The target was a DUF2750 domain-containing protein from Alteromonadaceae.

Target sequence: MTQTFSDLIAMDAEQRAEYTFTALLSQGQLWGLTQKAVWAMLSAEGDACTPLFPDQQTAQHWSDVHFPGAKARAISLDELQNTLFSQWQPDEVMLMLFPVVREEDAIVVKIDEMQQAIAEEQAR

Starting antibody Fv, with VH and VL each numbered sequentially: VH: QVQLQQPGAELVKPGASVKLSCKASGYTFTDYVMNWVKQRPGQGLEWIGNVVFVEPVGNYNEKFKNKATLTVDTSSSTAYMQLSSLTSDDSAFYYCVRSTVAIVQYWGQGTLVTVSA VL: EIVMTQAAPSVPVTPGESVSISCRSSKSRYSGNEFSVLNWFLQRPGQSPQLLIYRTSKRASGVPDRFSGSGSETAFTLRTSRVEAEDVGVYYCMQGNVFSPTFGSGTKLELK

This is the structural model for those sequences.
């Protein structure tokens, strides 16, 4: 089943988070944003968070409005689990799942929660 | 124990280049950022640039983009800064500083570079 | 281009006194929602800078509880109560992310 870009960004925050998680497991990757080799970091209630997206188009569309100059970058499941989580954990970086331009709400999860969710799905 | 080891001093002539080292220990080198900071004696701190997560290309303060070249050697856990075309304005302490995204905590003891005829 | 201003280059104090040191940025950190942090360092004579406060208000390990930090947006304060002789030195604020940190000009804390 292929959903259009318009279909994806029309989802609510919970649907976008679930779609993004499903995309990670089924396609083996997510998309983040980088500028000059640095992952985009935003404030969410005083915490650092980094946005993650199910595909390049959704990442770049959001970035063009909210983080101009950043580029969408694919992150494999292996890179996420074995490299990026280790780099982000010391600052307790939160994961903002699939924000969209038209609203500020997005599901934000802890790295530990994401790691546990991935492990549970891989054990099924 | 996190340690950043720098040589204490370098005496160099005007027009030369110098390559400063910073050997890291006590942590996973590739999980952190290495920054370089300049301080002329009796003056404030200036950020020169950094190498993020062992990327081969550094990020630079525009002021230093044509003065400093930052590299890392992951096999030896060592960061390097080369300063080119040295002048008396380059005489300063140069610190390596480890940071995360948010926390800038561990400083080397600094290398005093003296540019003298 | 963020400029960090510490308006007082020097603050004379008497031991036991409470003192505040101010730091202001030329721009709000949160315009555009980019995460940025404010750190405070103490550089004692002849030493490397030492982290005192990170993320505006969190004390680094081993830093006495007489040090505290506060602030928001463009205005930040480091406070130390009951100043001791070991607190003498230059205090620097620094704001930024991994991408482009910027130091303040420094404020020297001196005993009267």
């Amino acid at each position: 089943m292929t959903q259009t870009f318009s279909d994806l960004i029309a989802m609510d925050a919970e649907q976008r988070a679930e779609y993004t998680f499903t995309a990670l497991l089924s396609q083996g990757q997510l998309w983040g944003l980088t500028q000059k080799a640095v992952w985009a970091m935003l404030s969410a209630e005083g915490d650092a968070c980094t946005p993650l997206f199910p595909d390049q188009q959704t990442a770049q569309h959001w970035s063009d409005v909210h983080f101009p100059g950043a580029k969408a970058r694919a992150i494999s499941l292996d890179e996420l689990q074995n490299t990026l989580f280790s780099q982000w954990q010391p600052d307790e970086v939160m994961l903002m799942l699939f924000p969209v331009v038209r609203e500020e709400d997005a599901i934000v999860v802890k790295i530990d929660e994401m790691q546990q969710a991935i492990a549970e799905e891989q054990a099924r | 124990q996190v340690q950043l080891q720098q040589p204490g001093a370098e005496l160099v002539k005007p027009g030369a280049s110098v390559k400063l080292s910073c050997k890291a220990s006590g942590y996973t080198f590739t999980d952190y950022v290495m920054n370089w900071v300049k301080q002329r004696p009796g003056q404030g701190l200036e950020w020169i640039g950094n190498v993020v997560f062992v990327e081969p290309v550094g990020n630079y303060n525009e002021k230093f983009k044509n003065k400093a070249t930052l590299t890392v050697d992951t096999s030896s856990s060592t960061a390097y800064m080369q300063l080119s075309s040295l002048t008396s304005d380059d005489s300063a302490f140069y610190y390596c500083v480890r940071s995360t995204v948010a926390i800038v905590q561990y400083w080397g003891q600094g290398t005093l570079v003296t540019v003298s005829a | 281009e963020i400029v960090m201003t510490q308006a007082a280059p020097s603050v004379p104090v008497t031991p036991g006194e409470s003192v505040s040191i101010s730091c202001r940025s030329s721009k709000s950190r949160y315009s555009g929602n980019e995460f940025s942090v404010l750190n405070w360092f103490l550089q004692r004579p002849g030493q490397s800078p030492q982290l005192l406060i990170y993320r505006t208000s969190k004390r680094a390990s081993g830093v006495p509880d007489r040090f505290s930090g506060s602030g928001s947006e463009t205005a930040f304060t480091l406070r130390t109560s009951r100043v001791e002789a070991e607190d003498v030195g230059v205090y620097y604020c620094m704001q930024g992310n991994v991408f482009s940190p910027t130091f303040g000009s420094g404020t020297k804390l001196e005993l009267k």

All structures here were modelled, and whether a mutation strengthened, weakened or maintained binding was decided by computation rather than measurement.

The first variant, VH V101I with VL F99Y, was a better predicted binder and became the reference. VH I101 in CDR-H3 kept valine's contact with target M41 and its backbone hydrogen bond to D91, while VH T100 newly touched target P90. In CDR-L3, VL Y99 retained only V38 from the target's Q35/K36/V38 patch. The larger isoleucine may have filled space better, but neither mutation was tested alone.

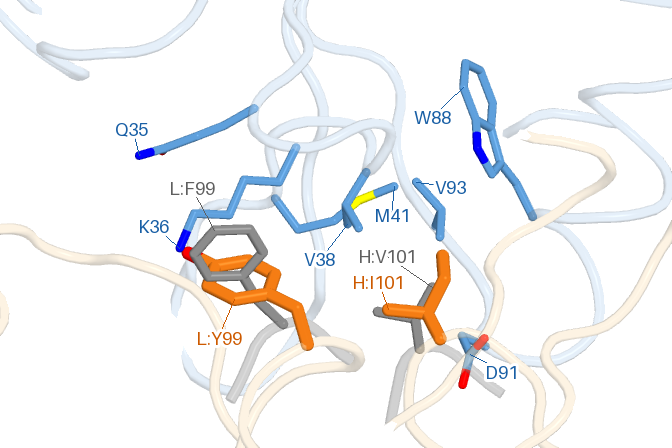
VH V101I and VL F99Y near target K36, V38, M41 and D91, with old side chains gray, new ones orange and target residues blue. Each close-up shows one of several predicted models, with close polar atoms joined by dashes; the text counts only contacts that most of the models share.

With VH T100S and VL N33P/E34W/Y99F, predicted binding improved again, and all were carried forward. In CDR-L1, VL E34 had touched only target F67, whereas tryptophan spread over Q35, V38, W39, A40 and F67, a largely nonpolar surface that plausibly suits an indole better than a carboxylate. VL P33 traded a backbone hydrogen bond with target S43 for contact with F67, and VL F99 regained target K36. VH S100 kept its hydrogen bond to target D91, while VH Y32 took over the P90 contact.

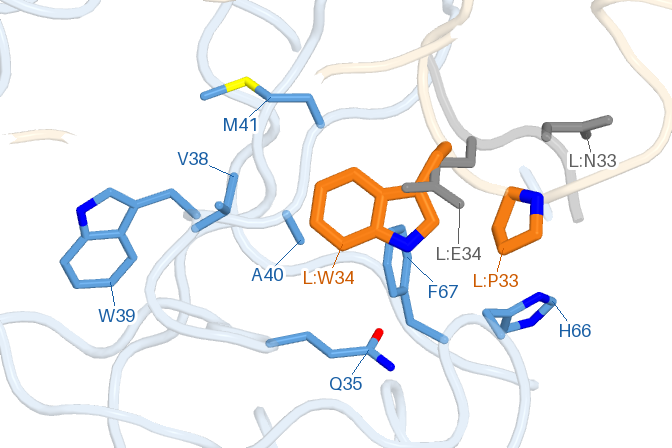
VL N33P/E34W beside target Q35, V38, W39, A40 and F67.

VH D31Y/V33L, in CDR-H1, ranked higher and became the new reference. VH Y31 extended aspartate's contact with target S86 and Q87 to T83, probably because a ring covers more of that helix. VH L33 made no persistent contact, and neither had valine. Elsewhere, VL W34 gained a hydrogen bond to target Q35 and contact with M41, although VH T30 and A102 lost backbone hydrogen bonds and VH Y32 left target P90.

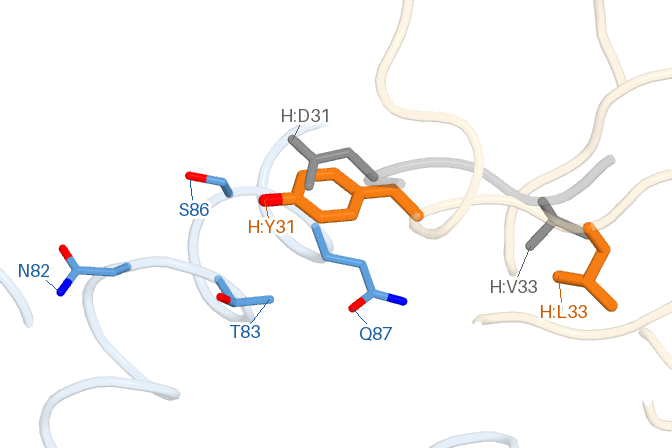
VH D31Y/V33L with target T83, S86 and Q87.

VH Y31D with VL K58R was a poorer predicted binder. VH D31 hydrogen-bonded to target Q87 but gave up T83 and S86. VL R58 formed a salt bridge with target E92, which lysine had only grazed. The added polar interactions apparently did not make up for the ring.

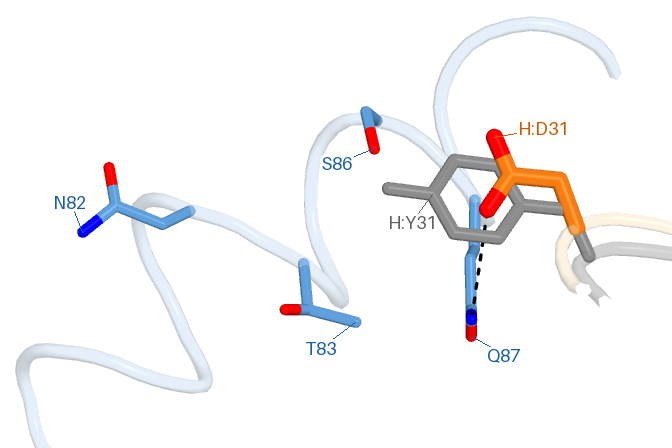
VH Y31D next to target T83, S86 and Q87.

Predicted affinity was lower for VH Y31N/F53Y with VL S36T/F99Y. VH N31 lost target T83, and VL W34 lost M41 and its hydrogen bond to Q35. VH Y53 newly reached target Q87 and VL Y99 hydrogen-bonded to the Q35 backbone, while VL T36, like serine, only brushed S43. Reduced aromatic packing may have outweighed the gains.

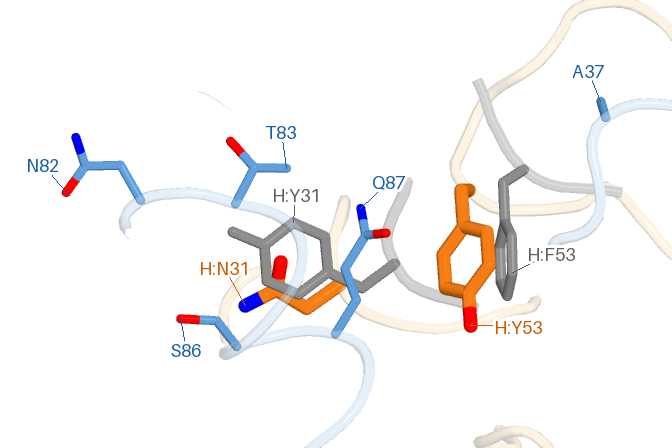
VH Y31N/F53Y near target A37, T83, S86 and Q87.

VH T30G with VL F99G ranked far lower. VH G30 gained a backbone hydrogen bond to target Q87, which threonine had scarcely touched. Removing the VL F99 ring, however, erased its packing against target K36 and V38, and VL W34 lost M41 and the Q35 hydrogen bond. The missing ring was the likelier cause, though glycines can also loosen loops.

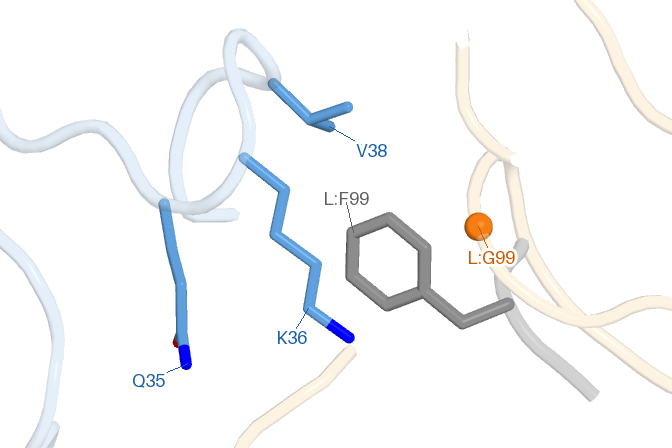
VL F99G opposite target Q35, K36 and V38.

VH P56A/A102V left predicted binding essentially unchanged, so the reference stayed. VH position 56 made no lasting contact either way, and VH V102 sat against target D91 as alanine had. VH I101 lost its hydrogen bond to D91 but picked up V38 and W39, perhaps an even trade.

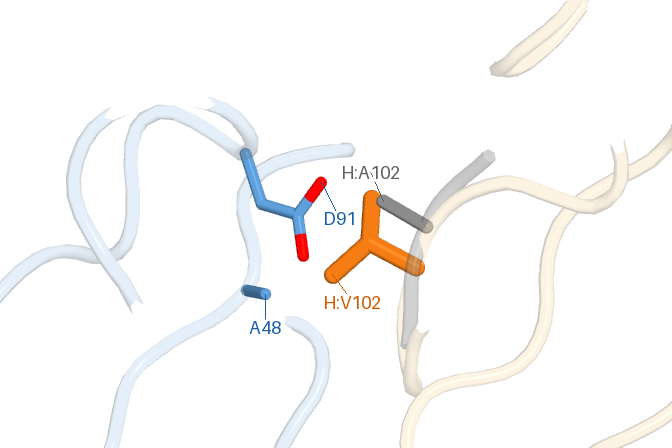
VH A102V beside target A48 and D91.

VH Y31D/A102V was expected to hurt binding. VH V102 again lay against target D91, while VH D31 bonded to Q87 and abandoned T83 and S86. Since A102V had been tolerated in the previous variant, losing the tyrosine was the more probable cause.

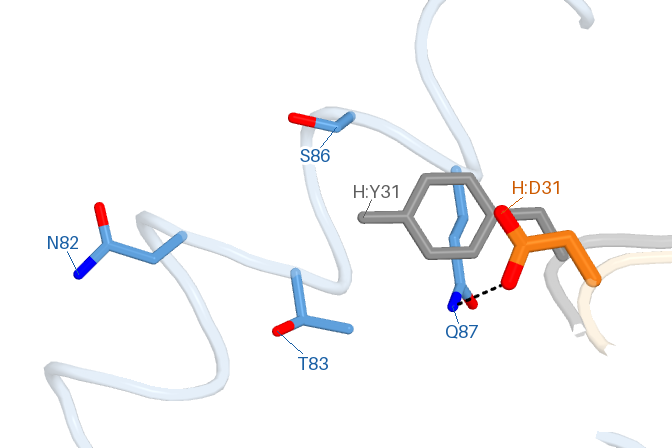
VH Y31D facing target T83, S86 and Q87.

Predicted binding was reduced by VH Y31D/G58P/I101V with VL P33G. VH D31 once more held only target Q87. VH V101 touched target M41 and D91 without the backbone hydrogen bond, and VL G33 only skimmed F67, where proline had packed. VH position 58 stayed clear of the target. Several contacts weakened together, so the cost could not be assigned to one.

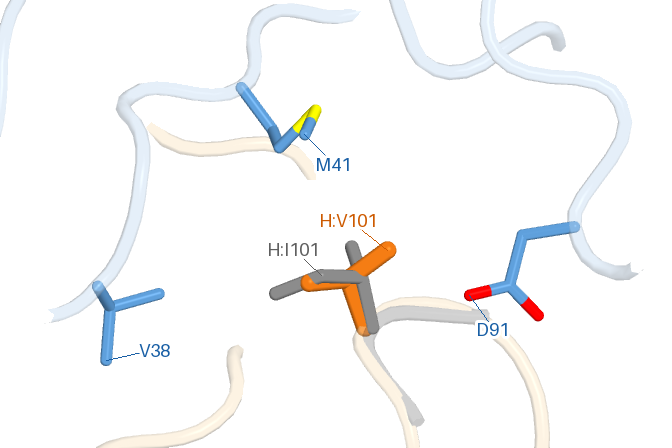
VH I101V among target V38, M41 and D91.

VH A102Q with VL F35P was a much poorer predicted binder. VL F35 had made a main-chain hydrogen bond with target M41 and packed against M41, L42, S43, D47 and A48. Proline, which has no backbone NH and little reach, lost that bond along with D47 and A48, probably the main damage. VH Q102 added target A48, but VH I101 lost its bond to D91 and VL R55 its salt bridge to E92.

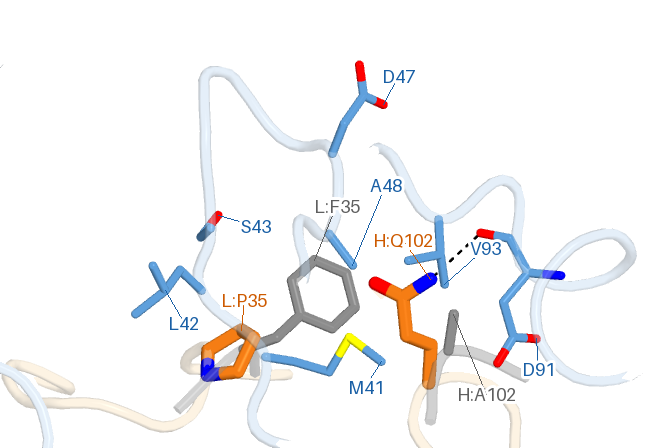
VL F35P and VH A102Q around target M41, L42, S43, D47, A48 and D91.

VH I103R with VL R55Y ranked lower. VH R103 made a salt bridge to target D91 and a hydrogen bond to the P90 backbone, both residues that isoleucine had hardly reached. In CDR-L2, VL R55 had paired with target D47 and E92 and bonded to the G46 backbone, whereas tyrosine only bonded to the D91 backbone. Although VL K58 took over E92, this acidic patch seemed to prefer a positive charge at VL 55.

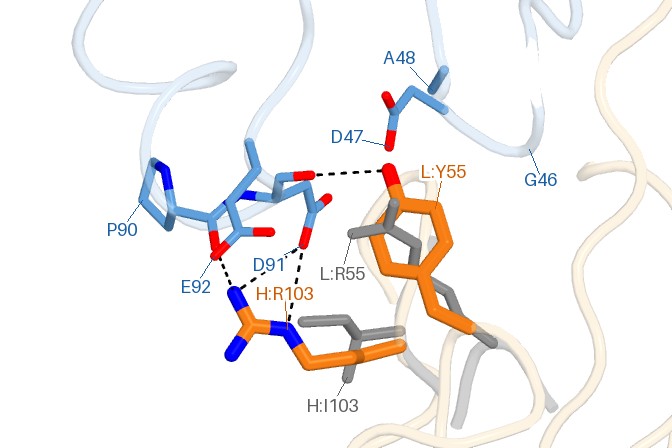
VL R55Y and VH I103R near target G46, D47, P90, D91 and E92.

For VH V57W with VL W34Y, predicted affinity was far lower. VH W57 added target K36 to valine's contact with A37. VL Y34 kept the hydrogen bond to target Q35 and the F67 contact but lost V38, W39, A40 and M41, suggesting that a single ring could not span this surface.

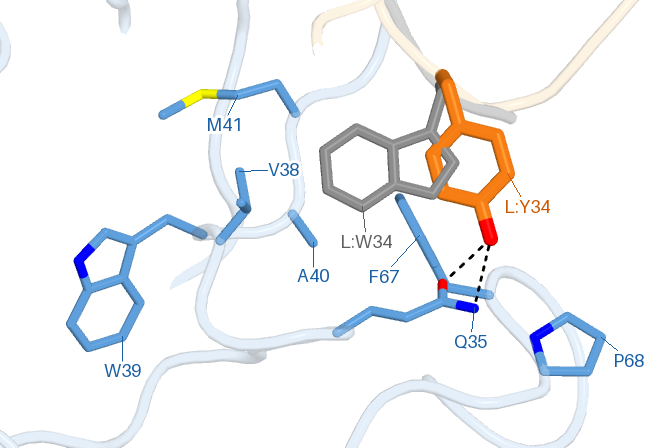
VL W34Y against target Q35, V38, W39, A40, M41 and F67.

VH Y32V/S100N was expected to hurt. VH N100 still hydrogen-bonded to target D91 and also packed against it, while VH V32 lost tyrosine's faint contact with P90. Nearby, VH I101 lost its backbone bond to target D91, VH A102 its D91 contact and VH Y31 its S86 contact. Either mutation may have unsettled the neighboring loops.

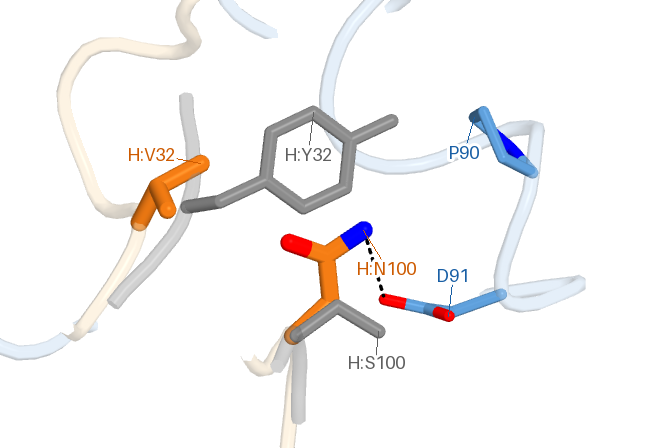
VH Y32V/S100N by target P90 and D91.

With VH F53P/V57D, predicted binding was about the same, and the reference was retained. VH position 53 had no consistent target contact before or after, and VH D57 lost valine's contact with target A37. These CDR-H2 side chains apparently contributed little.

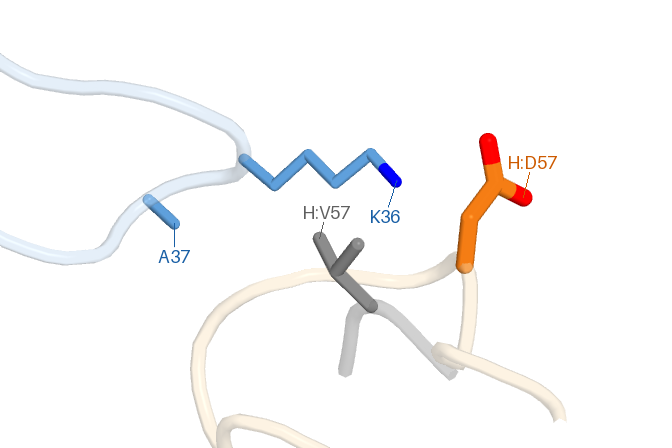
VH V57D near target K36 and A37.

VH Y31F with VL W34F ranked much lower. VH F31 preserved tyrosine's contacts with target T83, S86 and Q87. VL F34 touched only target Q35 and V38, losing W39, A40, M41, F67 and the hydrogen bond, and VL F35 slipped off L42. New backbone hydrogen bonds elsewhere did not compensate. As with W34Y, the smaller ring was the likely cause.

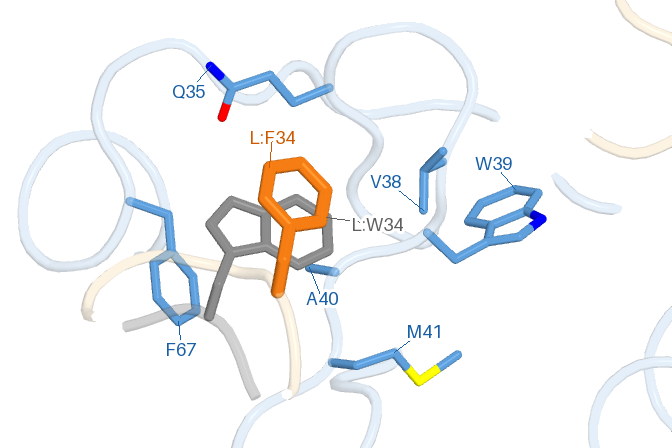
VL W34F with target Q35, V38, W39, A40, M41 and F67.

Predicted binding was sharply reduced by VH S100R/A102I with VL S36V/R55K. VH R100 replaced serine's hydrogen bond to target D91 with a salt bridge and touched P90, and VH I102 added A48. VL K55 kept the salt bridges to target D47 and E92 but lost the G46 hydrogen bond. VL V36 lost a marginal contact with target S43, and VH Y31 lost S86. The contacts did not explain so large a drop, though crowding around D91 was possible.

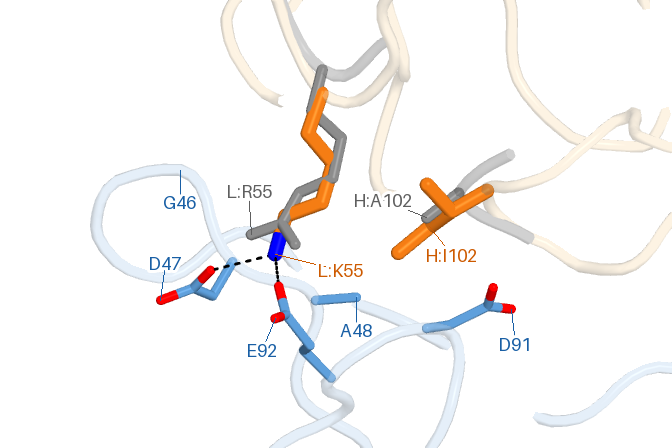
VL R55K and VH A102I beside target G46, D47, A48, D91 and E92.

The best design overall was the third variant, a far better predicted binder than the start, with a confidently modelled interface. It carried VH D31Y/V33L/T100S/V101I and VL N33P/E34W.

Final sequence: VH: QVQLQQPGAELVKPGASVKLSCKASGYTFTYYLMNWVKQRPGQGLEWIGNVVFVEPVGNYNEKFKNKATLTVDTSSSTAYMQLSSLTSDDSAFYYCVRSSIAIVQYWGQGTLVTVSA VL: EIVMTQAAPSVPVTPGESVSISCRSSKSRYSGPWFSVLNWFLQRPGQSPQLLIYRTSKRASGVPDRFSGSGSETAFTLRTSRVEAEDVGVYYCMQGNVFSPTFGSGTKLELK

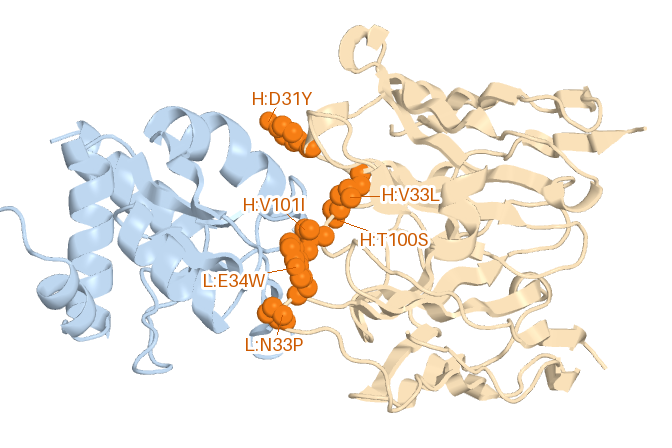
The final complex, with the target pale blue, the binder pale orange and side chains that differ from the start shown as orange spheres.

Since mutations were always combined, preferences at individual positions remained inferences. The predictions favored broad aromatic coverage of the target: tryptophan at VL 34 across V38 to M41 and F67, phenylalanine at VL 35 with its backbone free to bond to M41, and a ring at VL 99 against K36 and V38. They also favored tyrosine at VH 31 along the helix bearing T83, S86 and Q87. For the acidic region, they favored arginine at VL 55 facing D47 and E92, and compact CDR-H3 residues around D91, with serine at VH 100 and alanine or valine at VH 102 flanking an isoleucine that reached M41.

The changes to avoid, by these predictions, were smaller rings at VL 34, proline at VL 35, glycine at VL 99, loss of arginine at VL 55 and short polar side chains at VH 31. Extra salt bridges did not rescue variants that gave up these features, while VH 53, 56 and 57 appeared to leave the most room for change.